The target is 50S ribosomal protein L19 from Carnobacterium.

Target sequence: MPNITASFEGILREKQVPLAKSIDEQKQTFYSGSFQLTPTKTLPFHVVFQSADGISDVEIVYSKLAMISNYQKKAELLELFNQLNEAETAYYRICLAGDGEVYLRLLTRTTNEVMPIYEMLITGSGIAQQIINKIEALLK

Starting binder sequence: SLDIGFFVPEAFGDLPEEEQIKIQKEFFDMKGLEFDEDEEAFDLSPEEIDEYVEFLIEKYFGENR

Predicted complex (target, then binder):
Amino acid sequence: MPNITASFEGILREKQVPLAKSIDEQKQTFYSGSFQLTPTKTLPFHVVFQSADGISDVEIVYSKLAMISNYQKKAELLELFNQLNEAETAYYRICLAGDGEVYLRLLTRTTNEVMPIYEMLITGSGIAQQIINKIEALLK
Amino acid sequence: SLDIGFFVPEAFGDLPEEEQIKIQKEFFDMKGLEFDEDEEAFDLSPEEIDEYVEFLIEKYFGENR
């Protein structure tokens, strides 16, 4: 019976999702990849399992949805994010970091039955694309 | 479909845009396809997208699938 990360890797191989694996000093397992949006634009993401055994915390992050450098639109962006977080992001949340990065984040937990984690990852890619489109529309 | 993206290796996605374009041109040349780096979407069939992803996996994962 495969543990949590072995089970997740099995799904990645079956679905042909090419994620790079690394393990940190705290034994958290990172799976990193990119989502190709256009020929010139990719969206980086990672999935992190706190543990390979038992019950694990899981983090999914889609990074760099936008980089906000213009303070004039910040209030409008945060209002948009509040509206999207309320109704459109399901189990993810949109965050604006101090350096201006907009990212999409999920924190949850799993056993070694990790197909739902994969499904959440897939759903997140669609949500991220929708958010990027709405940010670009607002900033034009 | 042209409205739906696909997953690629992080090592490819982390490259500067110029390097990504070079890799993309390599694939298109190998397949005998015309490449337009200014297009907002790939002009590839679903089968060709699968081949492109496998090309990237081989280049950036090797036999680690």

All structures and binding outcomes described here were predicted by computation, not measured.

## Variant 1

Valine in place of the binder's Glu17, with leucine in place of Phe42, was favored over the start and became the running best. Val17 kept the contact with target Thr40, while Leu42 added target Thr38 to Gln36 and Pro39. Binder Gln24 gained a hydrogen bond to target Gln36 and, with binder Phe35, settled against Pro39. The smaller leucine may have allowed a closer fit, though neither mutation was tested alone.

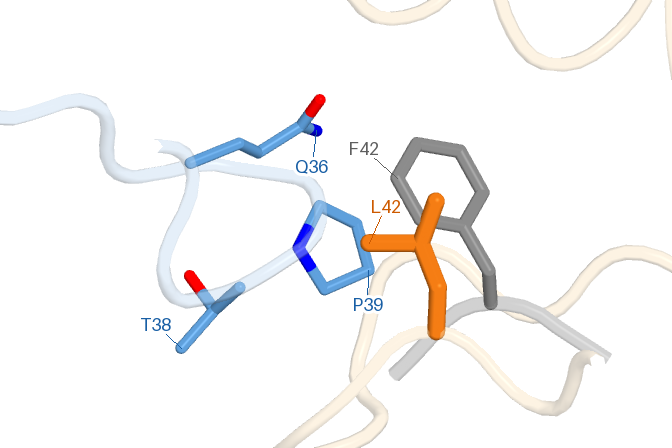
Leucine (orange) in place of Phe42 (gray), with target Gln36, Thr38 and Pro39 (blue). In every panel, a dashed line is a polar contact in that particular model; only those that persist from model to model count as bonds in the text.

## Variant 2

The calculation favored alanine in place of Glu39, and the mutation was carried forward. This binder loop position only grazed target Thr38 and Pro39 before and after, so the contacts did not explain the gain.

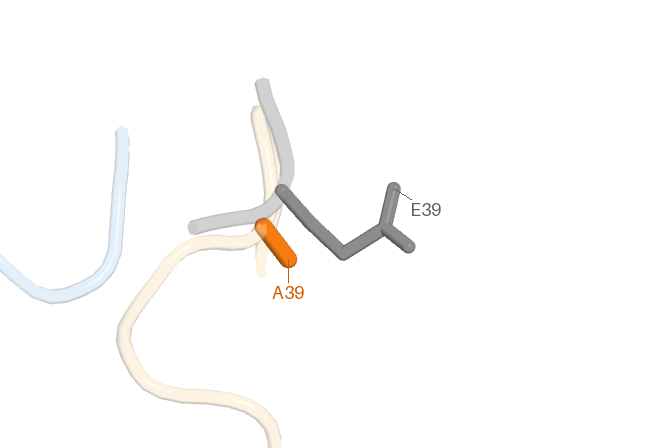
Alanine in place of Glu39, with no target residue near enough to show.

## Variant 3

Glutamine in place of Val17 was about neutral and was not kept. From the binder's second helix, it still lay against target Thr40 and added a hydrogen bond to that residue's backbone. Elsewhere, the backbone of binder Asp3 lost its hydrogen bond to target Gln129.

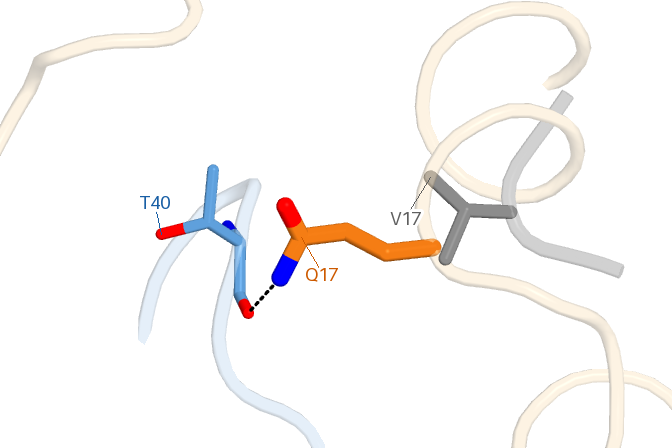
Glutamine in place of Val17, beside target Thr40.

## Variant 4

Tyrosine in place of Ser1 and phenylalanine in place of Gly5 were together disfavored. Ser1 had brushed target Asn133, whereas Tyr1 found no lasting partner. Phe5 made firmer contact with target Phe35 than glycine had, but binder Val8 came off target Gln36 and the Asp3 hydrogen bond was lost. The added bulk may have disturbed the binder's nearby strand.

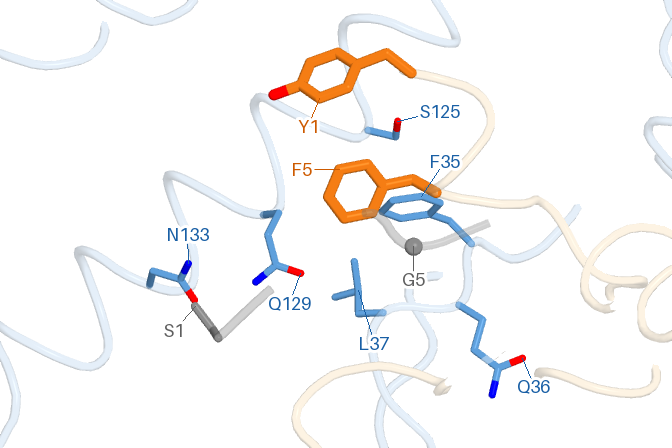
Phenylalanine in place of Gly5 and tyrosine in place of Ser1, with target residues including Phe35, Gln129 and Asn133.

## Variant 5

The calculation strongly disfavored tyrosine in place of Leu2 combined with tryptophan in place of Gln24. Tyr2 reached target Gly126. Trp24 kept the hydrogen bond to the backbone of target Pro39 but lost the packing there, and it touched target Gln36 without hydrogen bonding. Binder Tyr52 also lost its hydrogen bond to Gln36, suggesting that the large ring disrupted a polar network.

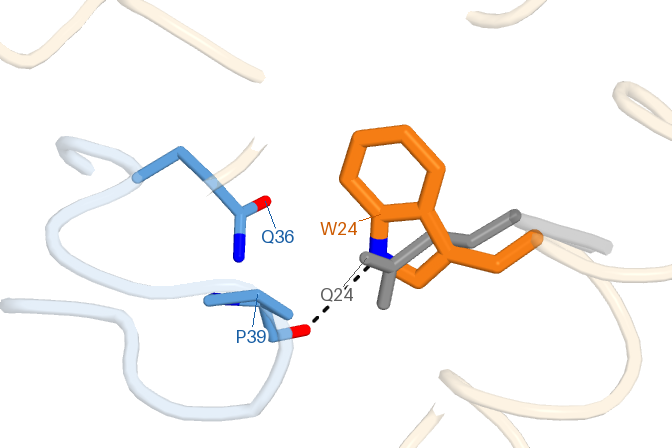
Tryptophan in place of Gln24, with target Gln36 and Pro39.

## Variant 6

Alanine in place of Val17, with phenylalanine in place of Leu42, was heavily disfavored. The short alanine hardly reached target Thr40. Phe42 kept leucine's partners, but binder Gln24 lost its bond to target Gln36, and binder Phe35 left target Pro39. Both contacts had arrived with variant 1, so positions 17 and 42 may together shape how their neighbors fit.

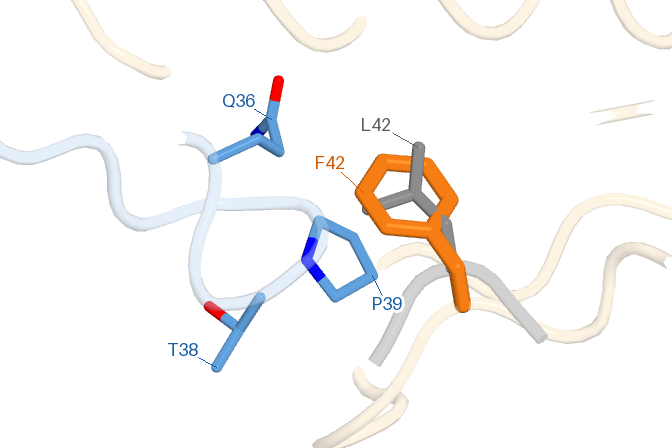
Phenylalanine in place of Leu42, with target Gln36, Thr38 and Pro39.

## Variant 7

Tyrosine in place of Phe12 plus phenylalanine in place of Tyr52 was disfavored. The hydrogen bond to target Gln36 moved with the hydroxyl group, from binder position 52 to 12. This was apparently a poor trade: binder Gln24 also lost its bond to Gln36, and packing around target Thr38 and Pro39 thinned.

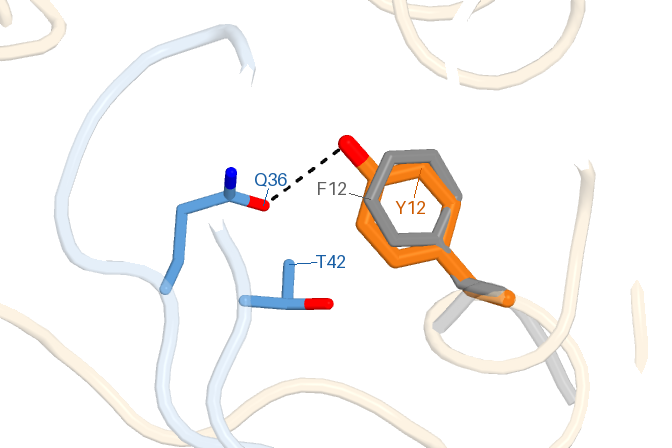
Tyrosine in place of Phe12, with target Gln36 and Thr42.

## Variant 8

With glutamate in place of Asp3 and aspartate in place of Glu40, the calculation was essentially indifferent, and the running best stood. Both mutations preserved charge, and binder position 40 stayed at the fringe of target Leu37 and Thr38. Glu3 lacked the backbone hydrogen bond to target Gln129, suggesting that this bond was dispensable.

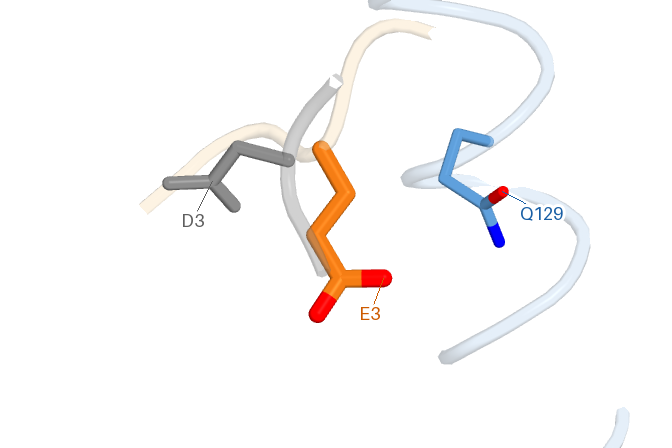
Glutamate in place of Asp3, near target Gln129.

## Variant 9

Glutamine in place of Leu42 was disfavored by the calculation. Leucine had nestled against target Gln36, Thr38 and Pro39, whereas glutamine only skimmed that stretch, and binder Asp3 lost its hydrogen bond. The site seemed to prefer a nonpolar side chain, which sheds water more readily than an amide.

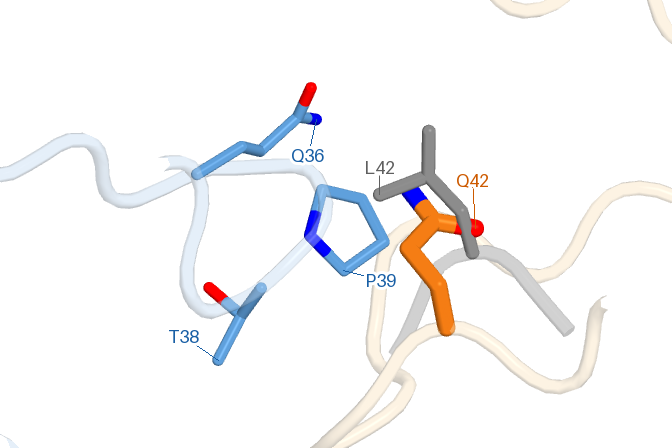
Glutamine in place of Leu42, with target Gln36, Thr38 and Pro39.

## Variant 10

The calculation disfavored isoleucine in place of the binder's Phe35. Phenylalanine had rested against target Pro39, which isoleucine scarcely reached. Aromatic rings stack well on proline, so shape and reach probably mattered beyond hydrophobicity alone.

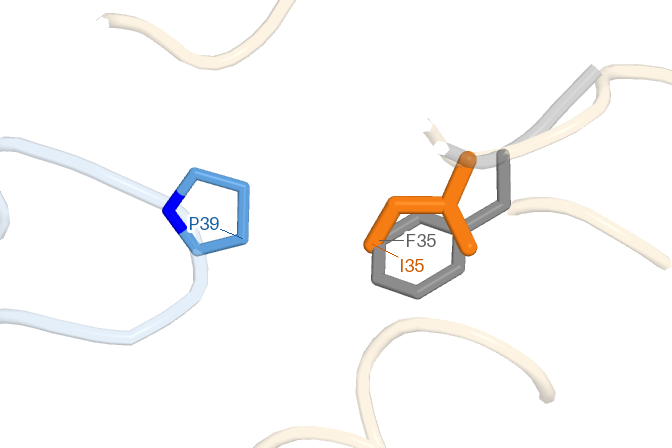
Isoleucine in place of binder Phe35, with target Pro39.

## Variant 11

Isoleucine in place of Leu2, paired with proline in place of Asp36, came out disfavored. Ile2 met target Gly126, while Pro36 lost aspartate's faint contact with target Pro39. Binder Ala39 gained contact with Pro39, but binder Phe35 lost it and Leu42 left target Gln36. Proline's constrained backbone may have reshaped this binder loop.

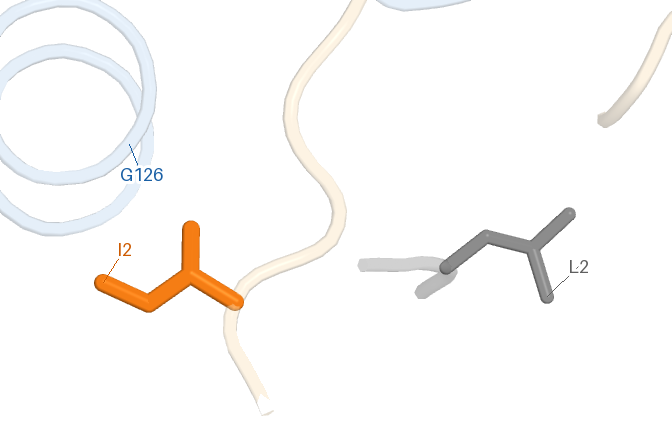
Isoleucine in place of Leu2, near target Gly126, with the old binder overlaid on the new pose.

## Variant 12

Histidine in place of Phe7 and serine in place of Ala39 were strongly disfavored as a pair. The binder could no longer be placed reliably. Phe7 had reached from the binder's strand into a hydrophobic pocket of target Val17, Phe35, Phe45, Leu121 and Ile122, whereas Ala39 was peripheral. A polar histidine in that pocket was the likelier cause, though it was not tested alone.

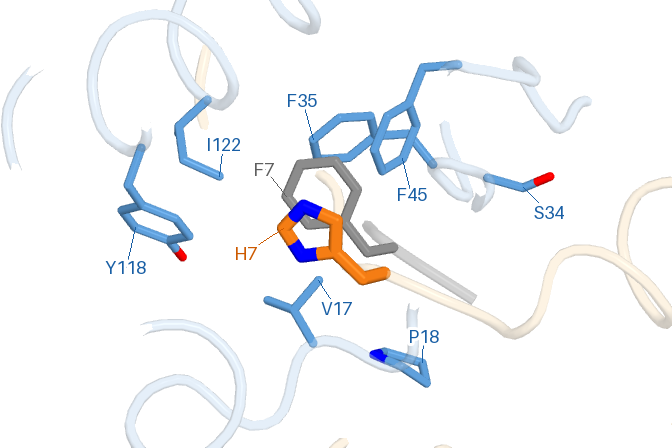
Histidine in place of Phe7, with target residues including Val17, Phe35, Phe45 and Ile122.

## Variant 13

Isoleucine in place of Glu10 was neither clearly favored nor disfavored, and was not retained. In the binder's first helix, it kept glutamate's contacts with target Ser32 and Gly33 and added Pro44, to no evident benefit.

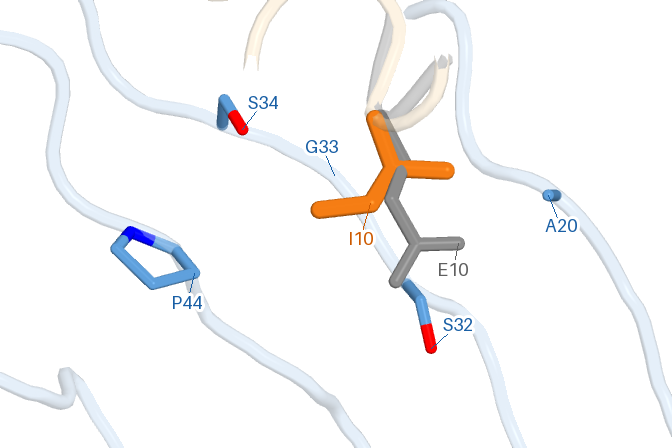
Isoleucine in place of Glu10, with target residues including Ser32, Gly33 and Pro44.

## Variant 14

The calculation sharply disfavored glutamine in place of Phe12 together with glutamate in place of Gln20. No dependable model of the complex emerged. Phe12 had only grazed target Gln36, and Gln20 target Pro39 and Thr42, so direct contacts did not account for so large an effect.

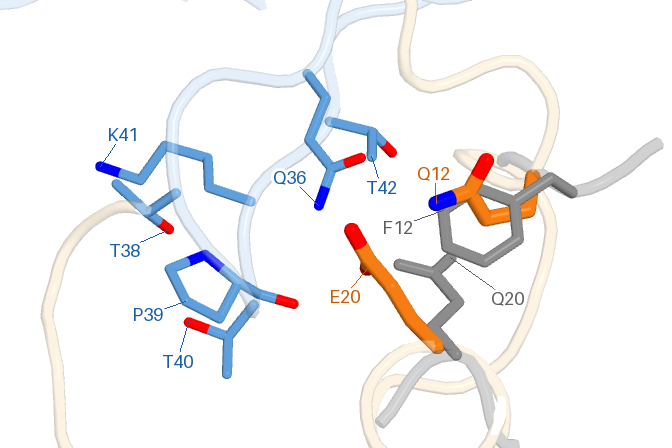
Glutamine in place of Phe12 and glutamate in place of Gln20, overlaid on the earlier pose, with target residues including Gln36, Pro39 and Thr42.

## Variant 15

Threonine in place of Leu2, with leucine in place of Tyr52, was disfavored. Neither new side chain held a contact with the target. Target Gln36 lost its hydrogen bonds from binder Tyr52 and Gln24, along with packing from Val8. As in variant 7, the two bonds vanished together, suggesting that Tyr52 helped organize the network.

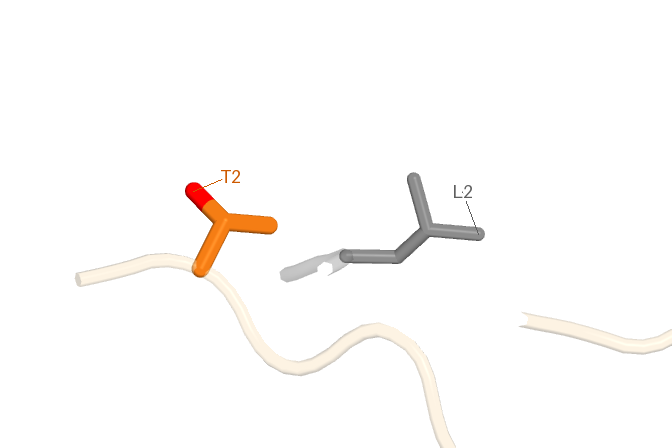
Threonine in place of Leu2, with the old binder overlaid on the new pose and no target residue near enough to show.

## Variant 16

Asparagine in place of Asp3 and tyrosine in place of Asn64 were favored, giving a new running best. Asn3 kept the backbone hydrogen bond to target Gln129. Where Asn64 had no stable partner, Tyr64 lay across target Pro18, Leu19 and Ala20, and binder Glu10 gained a hydrogen bond to target Ser32. Covering that nonpolar patch plausibly helped, although removing the charge at position 3 may also have contributed.

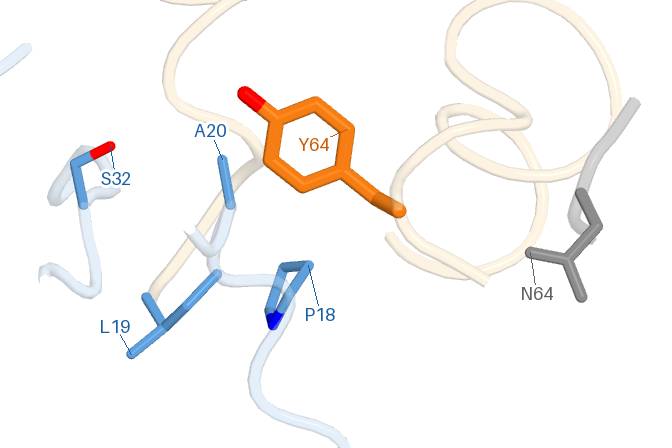
Tyrosine in place of Asn64, with target Pro18, Leu19, Ala20 and Ser32, and the old binder overlaid on the new pose.

## Variant 17

Glycine in place of Ala41 made little difference to the calculation and was not adopted. Both residues made only glancing contact around target Leu37 and Pro39, so the methyl group apparently contributed little.

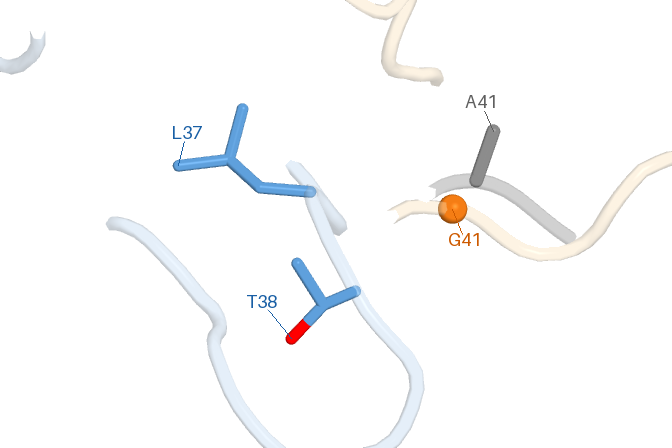
Glycine in place of Ala41, near target Leu37 and Thr38.

## Variant 18

Valine in place of Gly5 with tyrosine in place of Phe7 was roughly neutral, leaving the running best unchanged. Val5 sat against target Phe35, Ser125 and Gln129, where glycine had made little contact. Tyr7 kept most of the pocket contacts and hydrogen bonded to target Tyr62, Ser125 and the Leu121 backbone. Binder Gln20 gained a bond to target Thr42, while Glu10 lost its bond to target Ser32. The cost of burying a hydroxyl may have offset the gains.

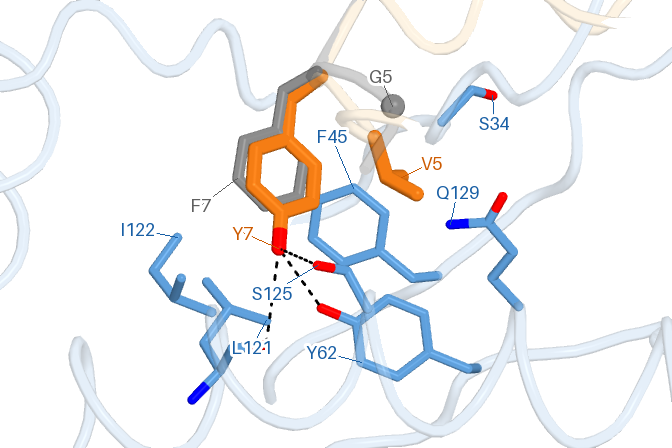
Tyrosine in place of Phe7 and valine in place of Gly5, with target residues including Tyr62, Leu121, Ser125 and Gln129.

## The final design and what the target wants

Variant 16 was the best overall, strongly favored over the start and with a confidently predicted interface. It carried the new residues Asn3, Val17, Ala39, Leu42 and Tyr64.

Final binder sequence: SLNIGFFVPEAFGDLPVEEQIKIQKEFFDMKGLEFDEDAEALDLSPEEIDEYVEFLIEKYFGEYR

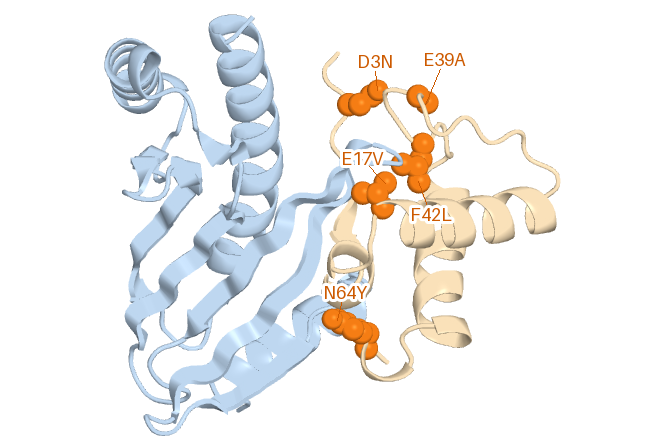
The final complex, with the target pale blue, the binder pale orange and side chains that differ from the start as orange spheres.

The predictions favored a binder whose Phe6 and Val8 paired backbone to backbone with target Gln36 and Ser34, holding phenylalanine, or possibly tyrosine, at position 7 in the hydrophobic pocket. They favored hydrogen bonds from binder Gln24 and Tyr52 to target Gln36, and an aromatic ring at 35 and leucine at 42 around target Pro39. Valine or glutamine suited binder position 17, and alanine was preferred to glutamate at 39. Tyrosine at 64, introduced alongside Asn3, extended coverage of the nonpolar patch around target Pro18.

The predictions argued against isoleucine at binder position 35 and glutamine at 42. On the less certain evidence of paired mutations, they also discouraged histidine at 7, bulky rings at 1, 5 and 24, proline at 36, alanine at 17 with phenylalanine at 42, and replacing Phe12 or Tyr52.